# Substitutions in a minibinder against a Lactobacillaceae response regulator

The target is a Lactobacillaceae response regulator, possibly just one domain of it: MFPIYLLEDDSKQRANFAAIIKNTIMIHDLAMGLICETDNSQTLMNFVDQTHQGLFFLDMQIGKQKDEGLSTAMKIREQIVGAQIVFITTHDELSILTLERKVSPLDYILKDKGLDNIKQNIIEDILKVNDLLKSDEYKRENMFNYHIGTQYYSIPISEIIYLSTSKLNPHRVTLITKTKRPNLSAI

The starting binder has 89 residues: SSLIEEYQVAGARLIARFLEELAEFDKEESKAKFEDYREKIKELFKNYLILLKNDDDDDDDDDDVDELKKIFENYMKLLEILYEIFFKQ

The predicted pose of the binder on its target:
């Protein structure tokens, strides 16, 4: 079950967003669950310490701190490489900070366009993540993973022509693929 | 209200999905699935009720709440009938 998390300090808005998320999961029969809905960023971070994946809906401002959600997103990105992060906020002016801090959010939803617009965007983002999960399962079943030094690579199995190891250089692997790649021996 | 129509469509979609799955599962699996879908209809009702009541601008929402309740009650009656047809014979 893929976890979804919600951080929003307004109790009415939090209830609305949680209802939208839960409805989307049920209506589309998704293998997902809303694990945490909270007004407290530390409560959310307790889950982040114990998980390797998730979709995170965050408000930028929690209480008086306009960038609490951004700070939380930066911590999530640091700990969970594949985390999907969506901001739901009134603060259009803070969107540039997501680029400066390299948060790379999936989406940035402005609250001022009304709940119907927020609902549509939440639904679309959940369905987009679901499509990515289906794609990742297929890719993992059909992907070959390797590394050269500290650099990690993943290629489709269908691209592999040949693999061998060298007895003379036991730390070297020769990989021959249909397309040329950096740091690979090609024939 | 558009929320009322959304609930009606969503509930019908869940019941239709359950009926399609009846051909795929044995009797015990179908009973477990029935209870799952019954709880989904209840949870959808609660969630749409939250969305309806949090629309602050309209005290006329009492008529919409009553309409939502009627749709919910009709789905619960339908599910009771389906249970009798498929599991209590």
């Amino acid at each position: 079950m893929f976890p979804i998390y919600l951080l929003e300090d307004d109790s009415k808005q939090r209830a609305n967003f949680a209802a939208i998320i839960k409805n989307t999961i049920m209506i589309h029969d998704l293998a997902m669950g809303l694990i945490c809905e909270t007004d407290n960023s530390q409560t959310l971070m307790n889950f982040v310490d114990q998980t390797h994946q998730g979709l995170f809906f965050l408000d930028m401002q929690i209480g008086k701190q306009k960038d609490e959600g951004l700070s939380t997103a930066m911590k999530i990105r640091e700990q969970i490489v594949g985390a999907q992060i969506v901001f739901i906020t009134t603060h259009d002016e803070l969107s540039i900070l997501t680029l400066e801090r390299k948060v790379s959010p999936l989406d940035y939803i402005l609250k001022d366009k009304g709940l119907d617009n927020i609902k549509q965007n939440i639904i679309e983002d959940i369905l987009k993540v679901n499509d990515l999960l289906k794609s990742d399962e297929y890719k993992r079943e059909n992907m070959f993973n390797y590394h050269i030094g500290t650099q990690y690579y993943s290629i489709p199995i269908s691209e592999i022509i040949y693999l061998s190891t060298s007895k003379l250089n036991p730390h070297r692997v020769t990989l021959i693929t249909k397309t040329k790649r950096p740091n690979l021996s090609a024939i | 209200s558009s929320l009322i129509e959304e609930y009606q469509v969503a509930g019908a979609r869940l019941i239709a999905r359950f009926l399609e799955e009846l051909a795929e599962f044995d009797k015990e699996e179908s009973k477990a699935k029935f209870e799952d879908y019954r709880e989904k209809i209840k949870e959808l009702f609660k969630n749409y009720l939250i969305l309806l009541k949090n629309d602050d601008d309209d005290d006329d929402d009492d008529d919409d709440v009553d309409e939502l309740k009627k749709i919910f009650e009709n789905y619960m009656k339908l599910l009771e009938i389906l249970y009798e047809i498929f599991f209590k014979q």

The site is mostly one target helix, from Lys12 to His28, plus the target's loop residue Asp29 and nearby Leu115, Asp116 and Lys119. Binder helix 2 lies along the main target helix, while binder helix 1 meets its end. All structures and binding outcomes here are computed, not measured.

Each mutant is made from, and compared with, the parent sequence, meaning the best design so far. Residues belong to the binder unless marked as the target's.

## Along the main target helix

The first mutant changes Ile50 to Tyr and Leu51 to Arg, and the predicted effect on binding is strongly negative. In the parent, Ile50 rests on target Ala15, and Leu51 sits against target Asn16, Ala19 and Ile20. The mutant cannot be placed reliably. Extra bulk and charge probably suit this patch poorly, though either substitution could be responsible.

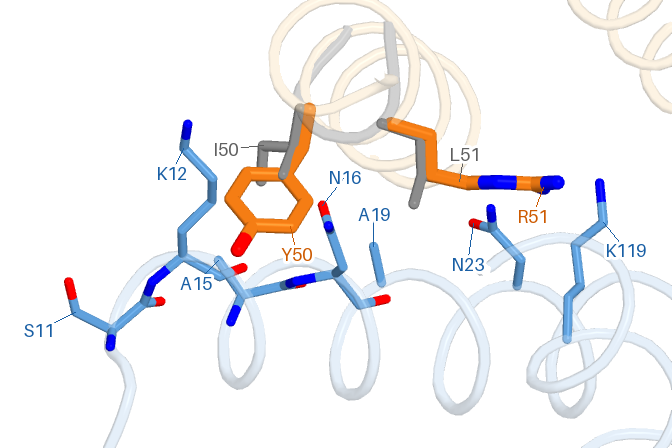
Leu51 to Arg and Ile50 to Tyr are overlaid on the parent pose, with old side chains gray, new ones orange, and target residues, including Ala15, Asn16 and Ala19, blue. Here and below, any dashes link polar atoms that lie close in one sampled model; only those that persist from model to model count as bonds in the text.

With Ala10 to Gly and Glu43 to Gln, modelled binding is worse than the parent's. Gln43 keeps the contact with target Met26, but Gly10 hardly reaches target Ile27, which the alanine methyl lies against. Losing that methyl, and some helix stability with it, is a plausible cause.

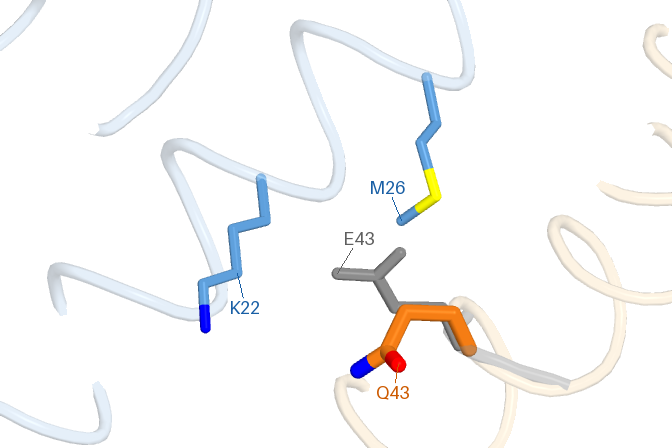
Glu43 to Gln is shown beside target Lys22 and Met26.

Changing Asp36 to Glu and Glu43 to Met weakens predicted binding. Position 36 has no lasting target contact in either form, and Met43 lies against target Met26 just as glutamate does. The contacts do not explain this loss.

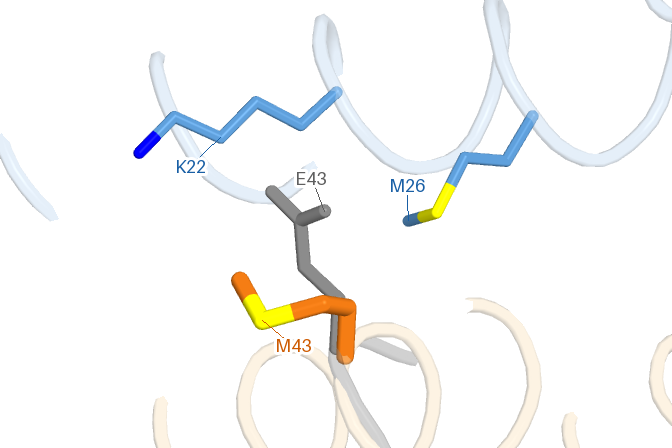
Glu43 to Met is shown beside target Lys22 and Met26.

After Glu6 to Phe, Asn47 to Glu and Tyr48 to Phe, computed affinity drops sharply. No dependable pose emerges. In the parent, Glu6 forms a salt bridge with target Lys119, Asn47 hydrogen bonds to target Asn23, and Tyr48 leans on that same asparagine. Phenylalanine cannot make the salt bridge, and glutamate lacks asparagine's donor group, so disrupted polar pairing may be the problem.

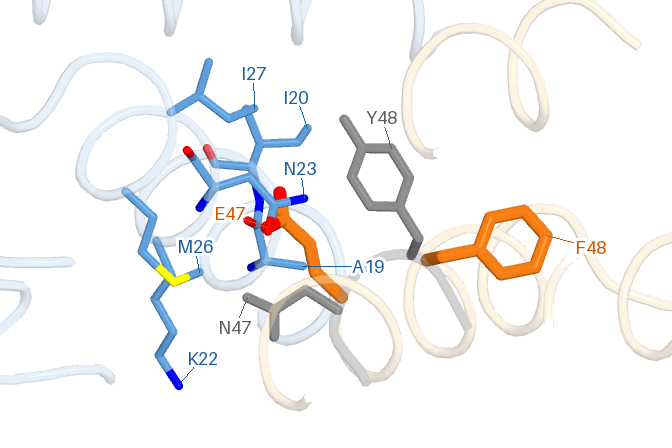
Asn47 to Glu and Tyr48 to Phe are overlaid on the parent pose near target Ala19, Asn23 and Ile27.

In the modelled complex, the mutant with Leu14 to Ile and Tyr48 to Phe binds less favorably than the parent. Position 14 only grazes target Met26 either way, and Phe48 still meets target Asn23. The missing hydroxyl or isoleucine's branching could matter, but the contacts show no clear cause.

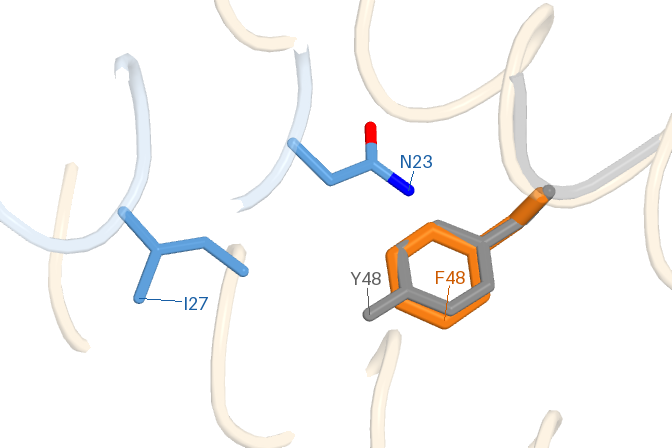
Tyr48 to Phe is shown with target Asn23 and Ile27.

## The end of the target helix and its loop

The expected effect of Arg17 to Met, Glu43 to Tyr and Asn54 to Leu on binding is strongly negative. The parent's Arg17 hydrogen bonds to the backbone of target Met26 and Ile27, while Asn54 hydrogen bonds to target Asn16. The mutant's placement is uncertain, perhaps because nonpolar side chains remove these anchors at both ends of the site. Tyr43 also adds bulk near target Met26.

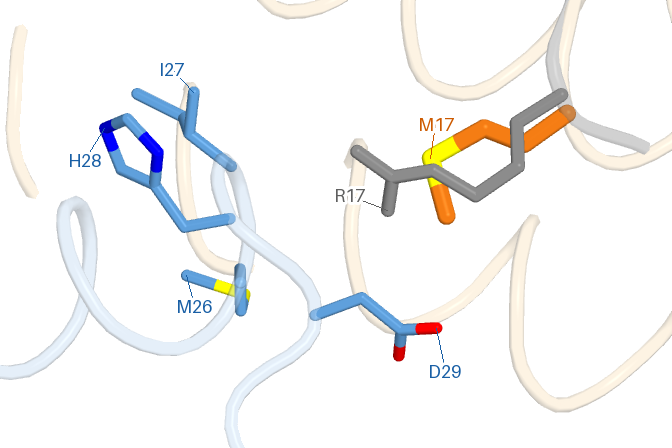
Arg17 to Met is overlaid on the parent pose beside target Met26, Ile27 and Asp29.

With Val9 to Ala, Arg13 to Phe and Asp26 to Asn, predicted binding is about on par with the parent, which is kept. Positions 9 and 26 stay off the target, and Phe13 only brushes target Ile27, where arginine rests. Elsewhere, Asn54 gains a backbone hydrogen bond with target Lys12, and Arg17 loses contact with target Asp29. These changes may offset each other.

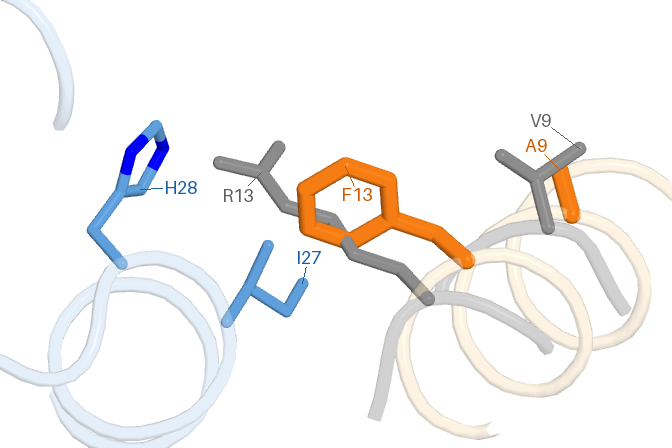
Arg13 to Phe and Val9 to Ala are shown with target Ile27 and His28.

Combining Leu3 to Pro, Arg17 to Glu and Glu21 to Ala greatly weakens modelled binding. There is no trustworthy pose. Ala21 removes a negative charge near target Asp29, but Glu17 introduces another and cannot donate arginine's hydrogen bonds. Proline may also disturb the start of helix 1.

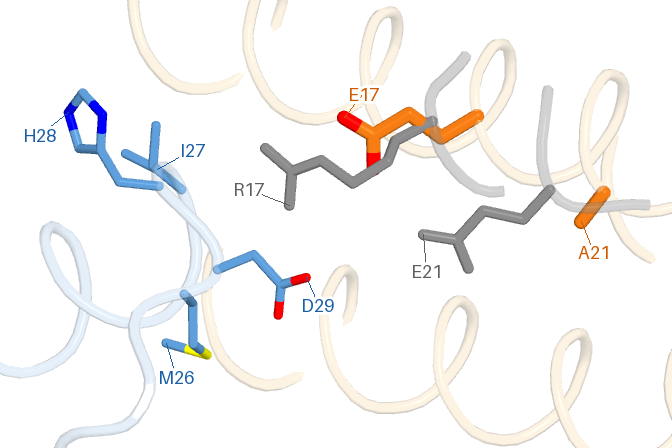
Arg17 to Glu and Glu21 to Ala are shown with target Met26, Ile27 and Asp29.

Following Glu6 to Asp, Leu14 to Met and Lys40 to Gly, predicted affinity falls steeply. The binder finds no well-defined position. The shorter Asp6 may struggle to reach target Lys119, while Gly40 removes a side chain that covers target Met26 and could loosen helix 2. Met14's share is unknown.

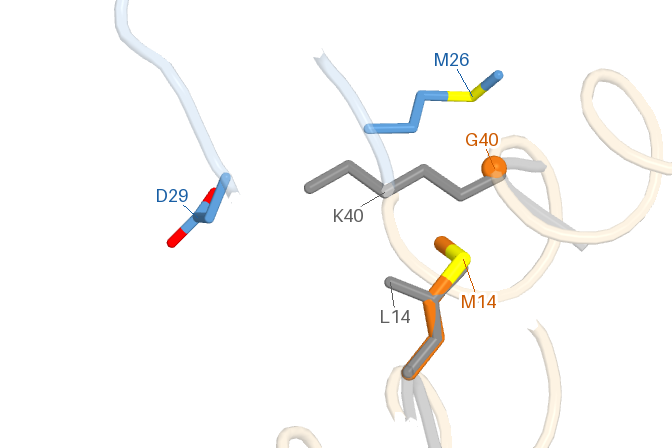
Lys40 to Gly and Leu14 to Met are overlaid on the parent pose near target Met26 and Asp29.

## The middle of the site

The mutant with Ala10 to Gly and Tyr48 to Phe is computed to bind far less favorably. The pose shifts, Gly10 nearly loses target Ile27, and Phe48 touches that residue as well as target Asn23. Both substitutions appear in earlier losing mutants, so their costs may add up, although neither is tested alone.

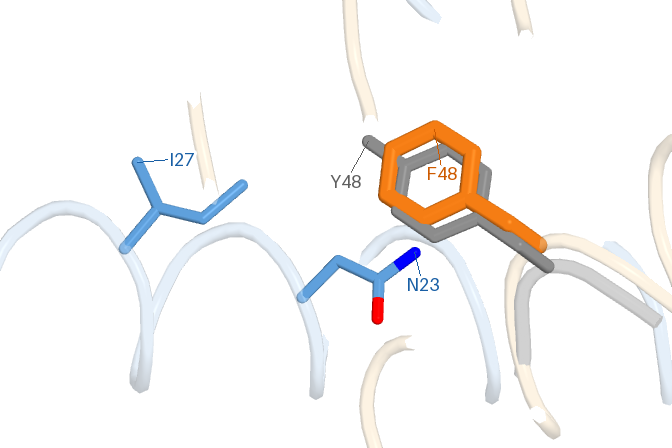
Tyr48 to Phe is shown beside target Asn23 and Ile27.

Together, Glu43 to Ile, Asn47 to Arg and Leu51 to Tyr have a strongly negative predicted effect on binding. The mutant has no reliable placement. Asn47 and Leu51 both fit against the small target Ala19 in the parent, which suggests the helices are too close here for larger side chains.

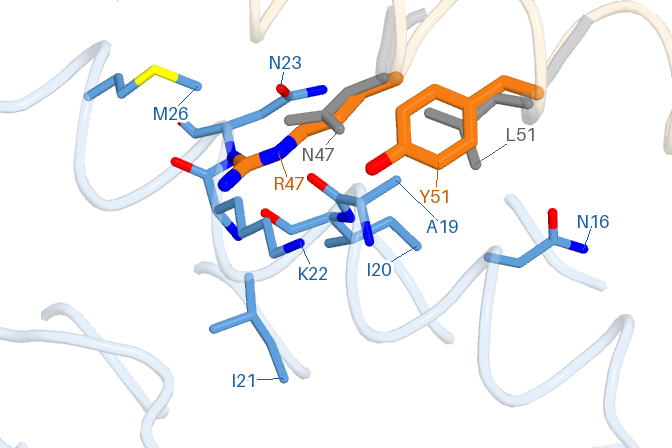
Asn47 to Arg and Leu51 to Tyr are overlaid on the parent pose near target Ala19, Ile20 and Asn23.

## The flanks of the interface

After Arg13 to Val and Leu19 to Glu, modelled binding roughly matches the parent's, and neither substitution is kept. Val13 makes only glancing contact with target Ile27, and position 19 stays out of the interface. Again, arginine's contact at position 13 looks dispensable.

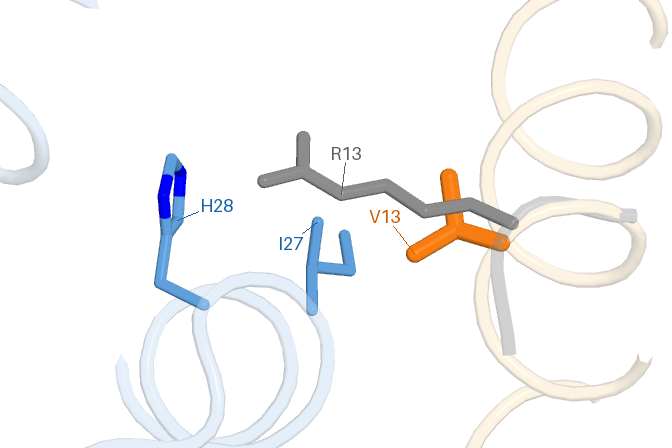
Arg13 to Val is shown with target Ile27 and His28.

Changing Leu14 to Trp, Asn47 to Glu and Asn54 to Glu severely weakens predicted binding. No convincing pose remains. The amides that hydrogen bond to target Asn23 and Asn16 both become carboxylates, which are costlier to bury and probably make poorer partners. The large Trp14 might also crowd target Met26.

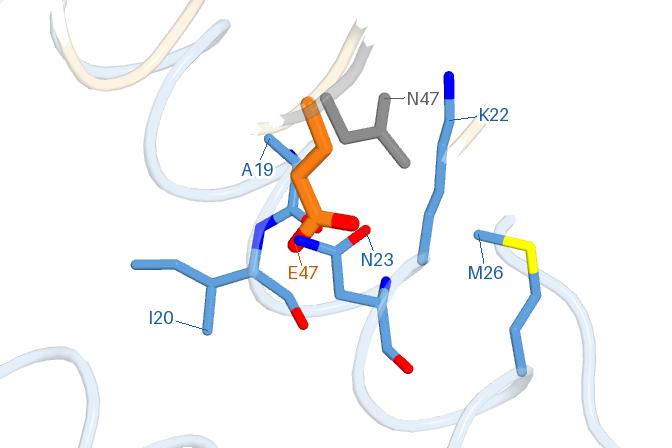
Asn47 to Glu is overlaid on the parent pose near target Ala19 and Asn23.

With Ser2 to Lys, Arg13 to Val and Glu43 to Gln, computed affinity increases, and this mutant becomes the parent sequence. The pose shifts, and position 13 trades target Ile27 for target Ile157. Gln8 and Ala12 now meet target Tyr162, and Ile15 meets target Leu163. Gln43 stays on target Met26, while Lys2 has no stable partner. The added nonpolar contact may help, but no single substitution earns the credit: Val13 and Gln43 each appear earlier in mutants that bring no gain.

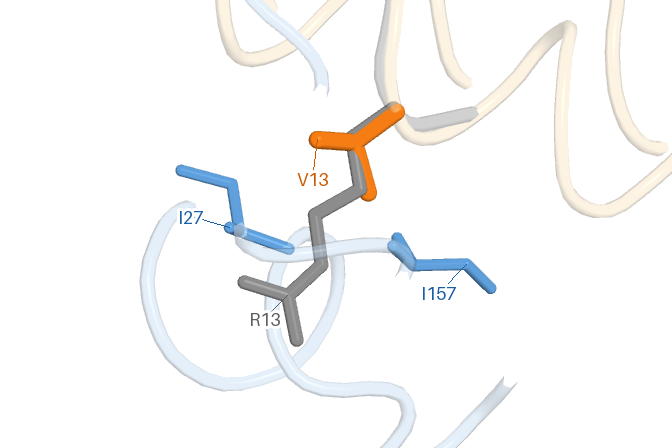
Arg13 to Val is shown with target Ile27 and Ile157, with the old binder overlaid on the new pose.

The mutant with Leu52 to Val, Phe72 to His and Leu78 to Ala is predicted to bind less favorably than this new parent. On helix 3, Leu78 contacts target Leu163 and Thr165, whereas Ala78 contacts target Val173. New interactions, including a salt bridge from Lys2 to target Asp116, apparently do not compensate. Positions 52 and 72 make no persistent target contact, so any cost there may come through the binder's own fold.

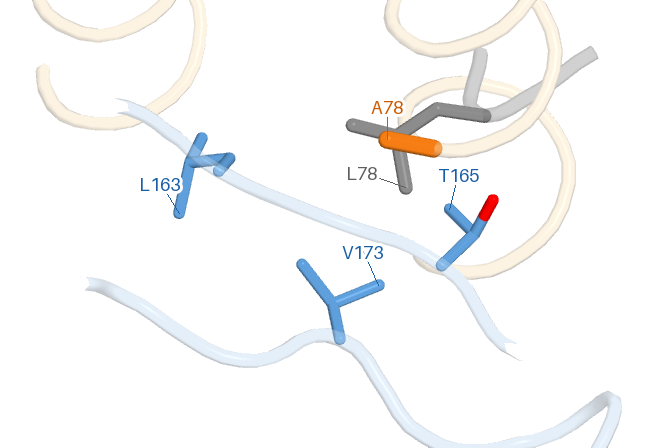
Leu78 to Ala is shown with target Leu163, Thr165 and Val173.

Changing Ala12 to Glu and Ile50 to Leu improves predicted binding, and both substitutions are carried forward. The pose shifts again: Glu12 and Gln8 leave target Tyr162, Val13 leaves target Ile157, and Ile15 leaves target Leu163, so those contacts appear unnecessary. Leu50 keeps the contact with target Ala15. Leucine's greater preference for helices could help, but the contacts alone do not explain the gain.

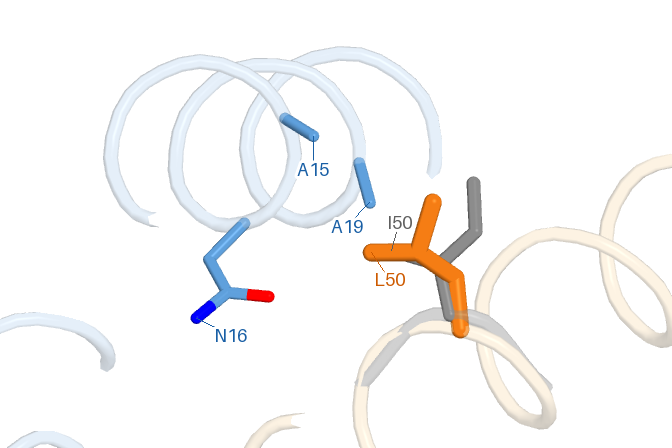
Ile50 to Leu is shown with target Ala15, Asn16 and Ala19.

## The whole interface

The best design carries Ser2 to Lys, Ala12 to Glu, Arg13 to Val, Glu43 to Gln and Ile50 to Leu: SKLIEEYQVAGEVLIARFLEELAEFDKEESKAKFEDYREKIKQLFKNYLLLLKNDDDDDDDDDDVDELKKIFENYMKLLEILYEIFFKQ

Its interface is confidently modelled, and it is predicted to bind better than the starting binder.

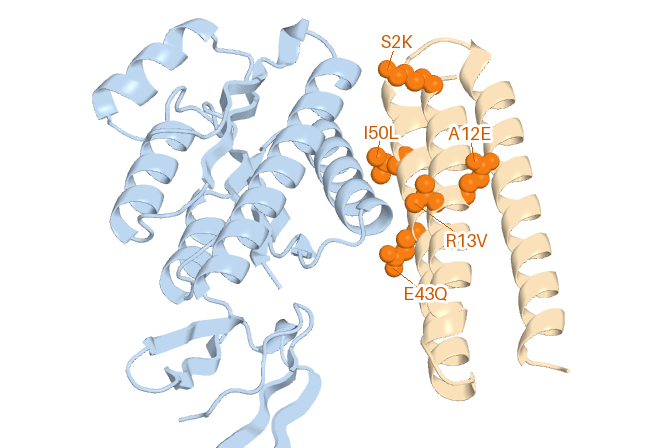
The final complex is shown with the target pale blue, the binder pale orange, and side chains that differ from the start as orange spheres.

The predictions favor a binder that mixes amides with modest nonpolar side chains along the target helix. Asn47 and Asn54 hydrogen bond to target Asn23 and Asn16, with Tyr48 also against target Asn23. Leu50 and Leu51 cover target Ala15, Ala19 and Ile20, while Ala10, Gln43 and Leu44 surround target Met26 and Ile27. Charged residues hold the edges: Glu6 pairs with target Lys119, Lys40 pairs with target Asp29, and Arg17 hydrogen bonds to the backbone of target Ile27. Position 13 accepts varied side chains.

Because every mutant combines substitutions, the cautions are inferences. The predictions favor keeping charge away from positions 47 and 54, bulk away from 51, and glycine away from 10 and 40, while retaining Glu6, Arg17 and Tyr48.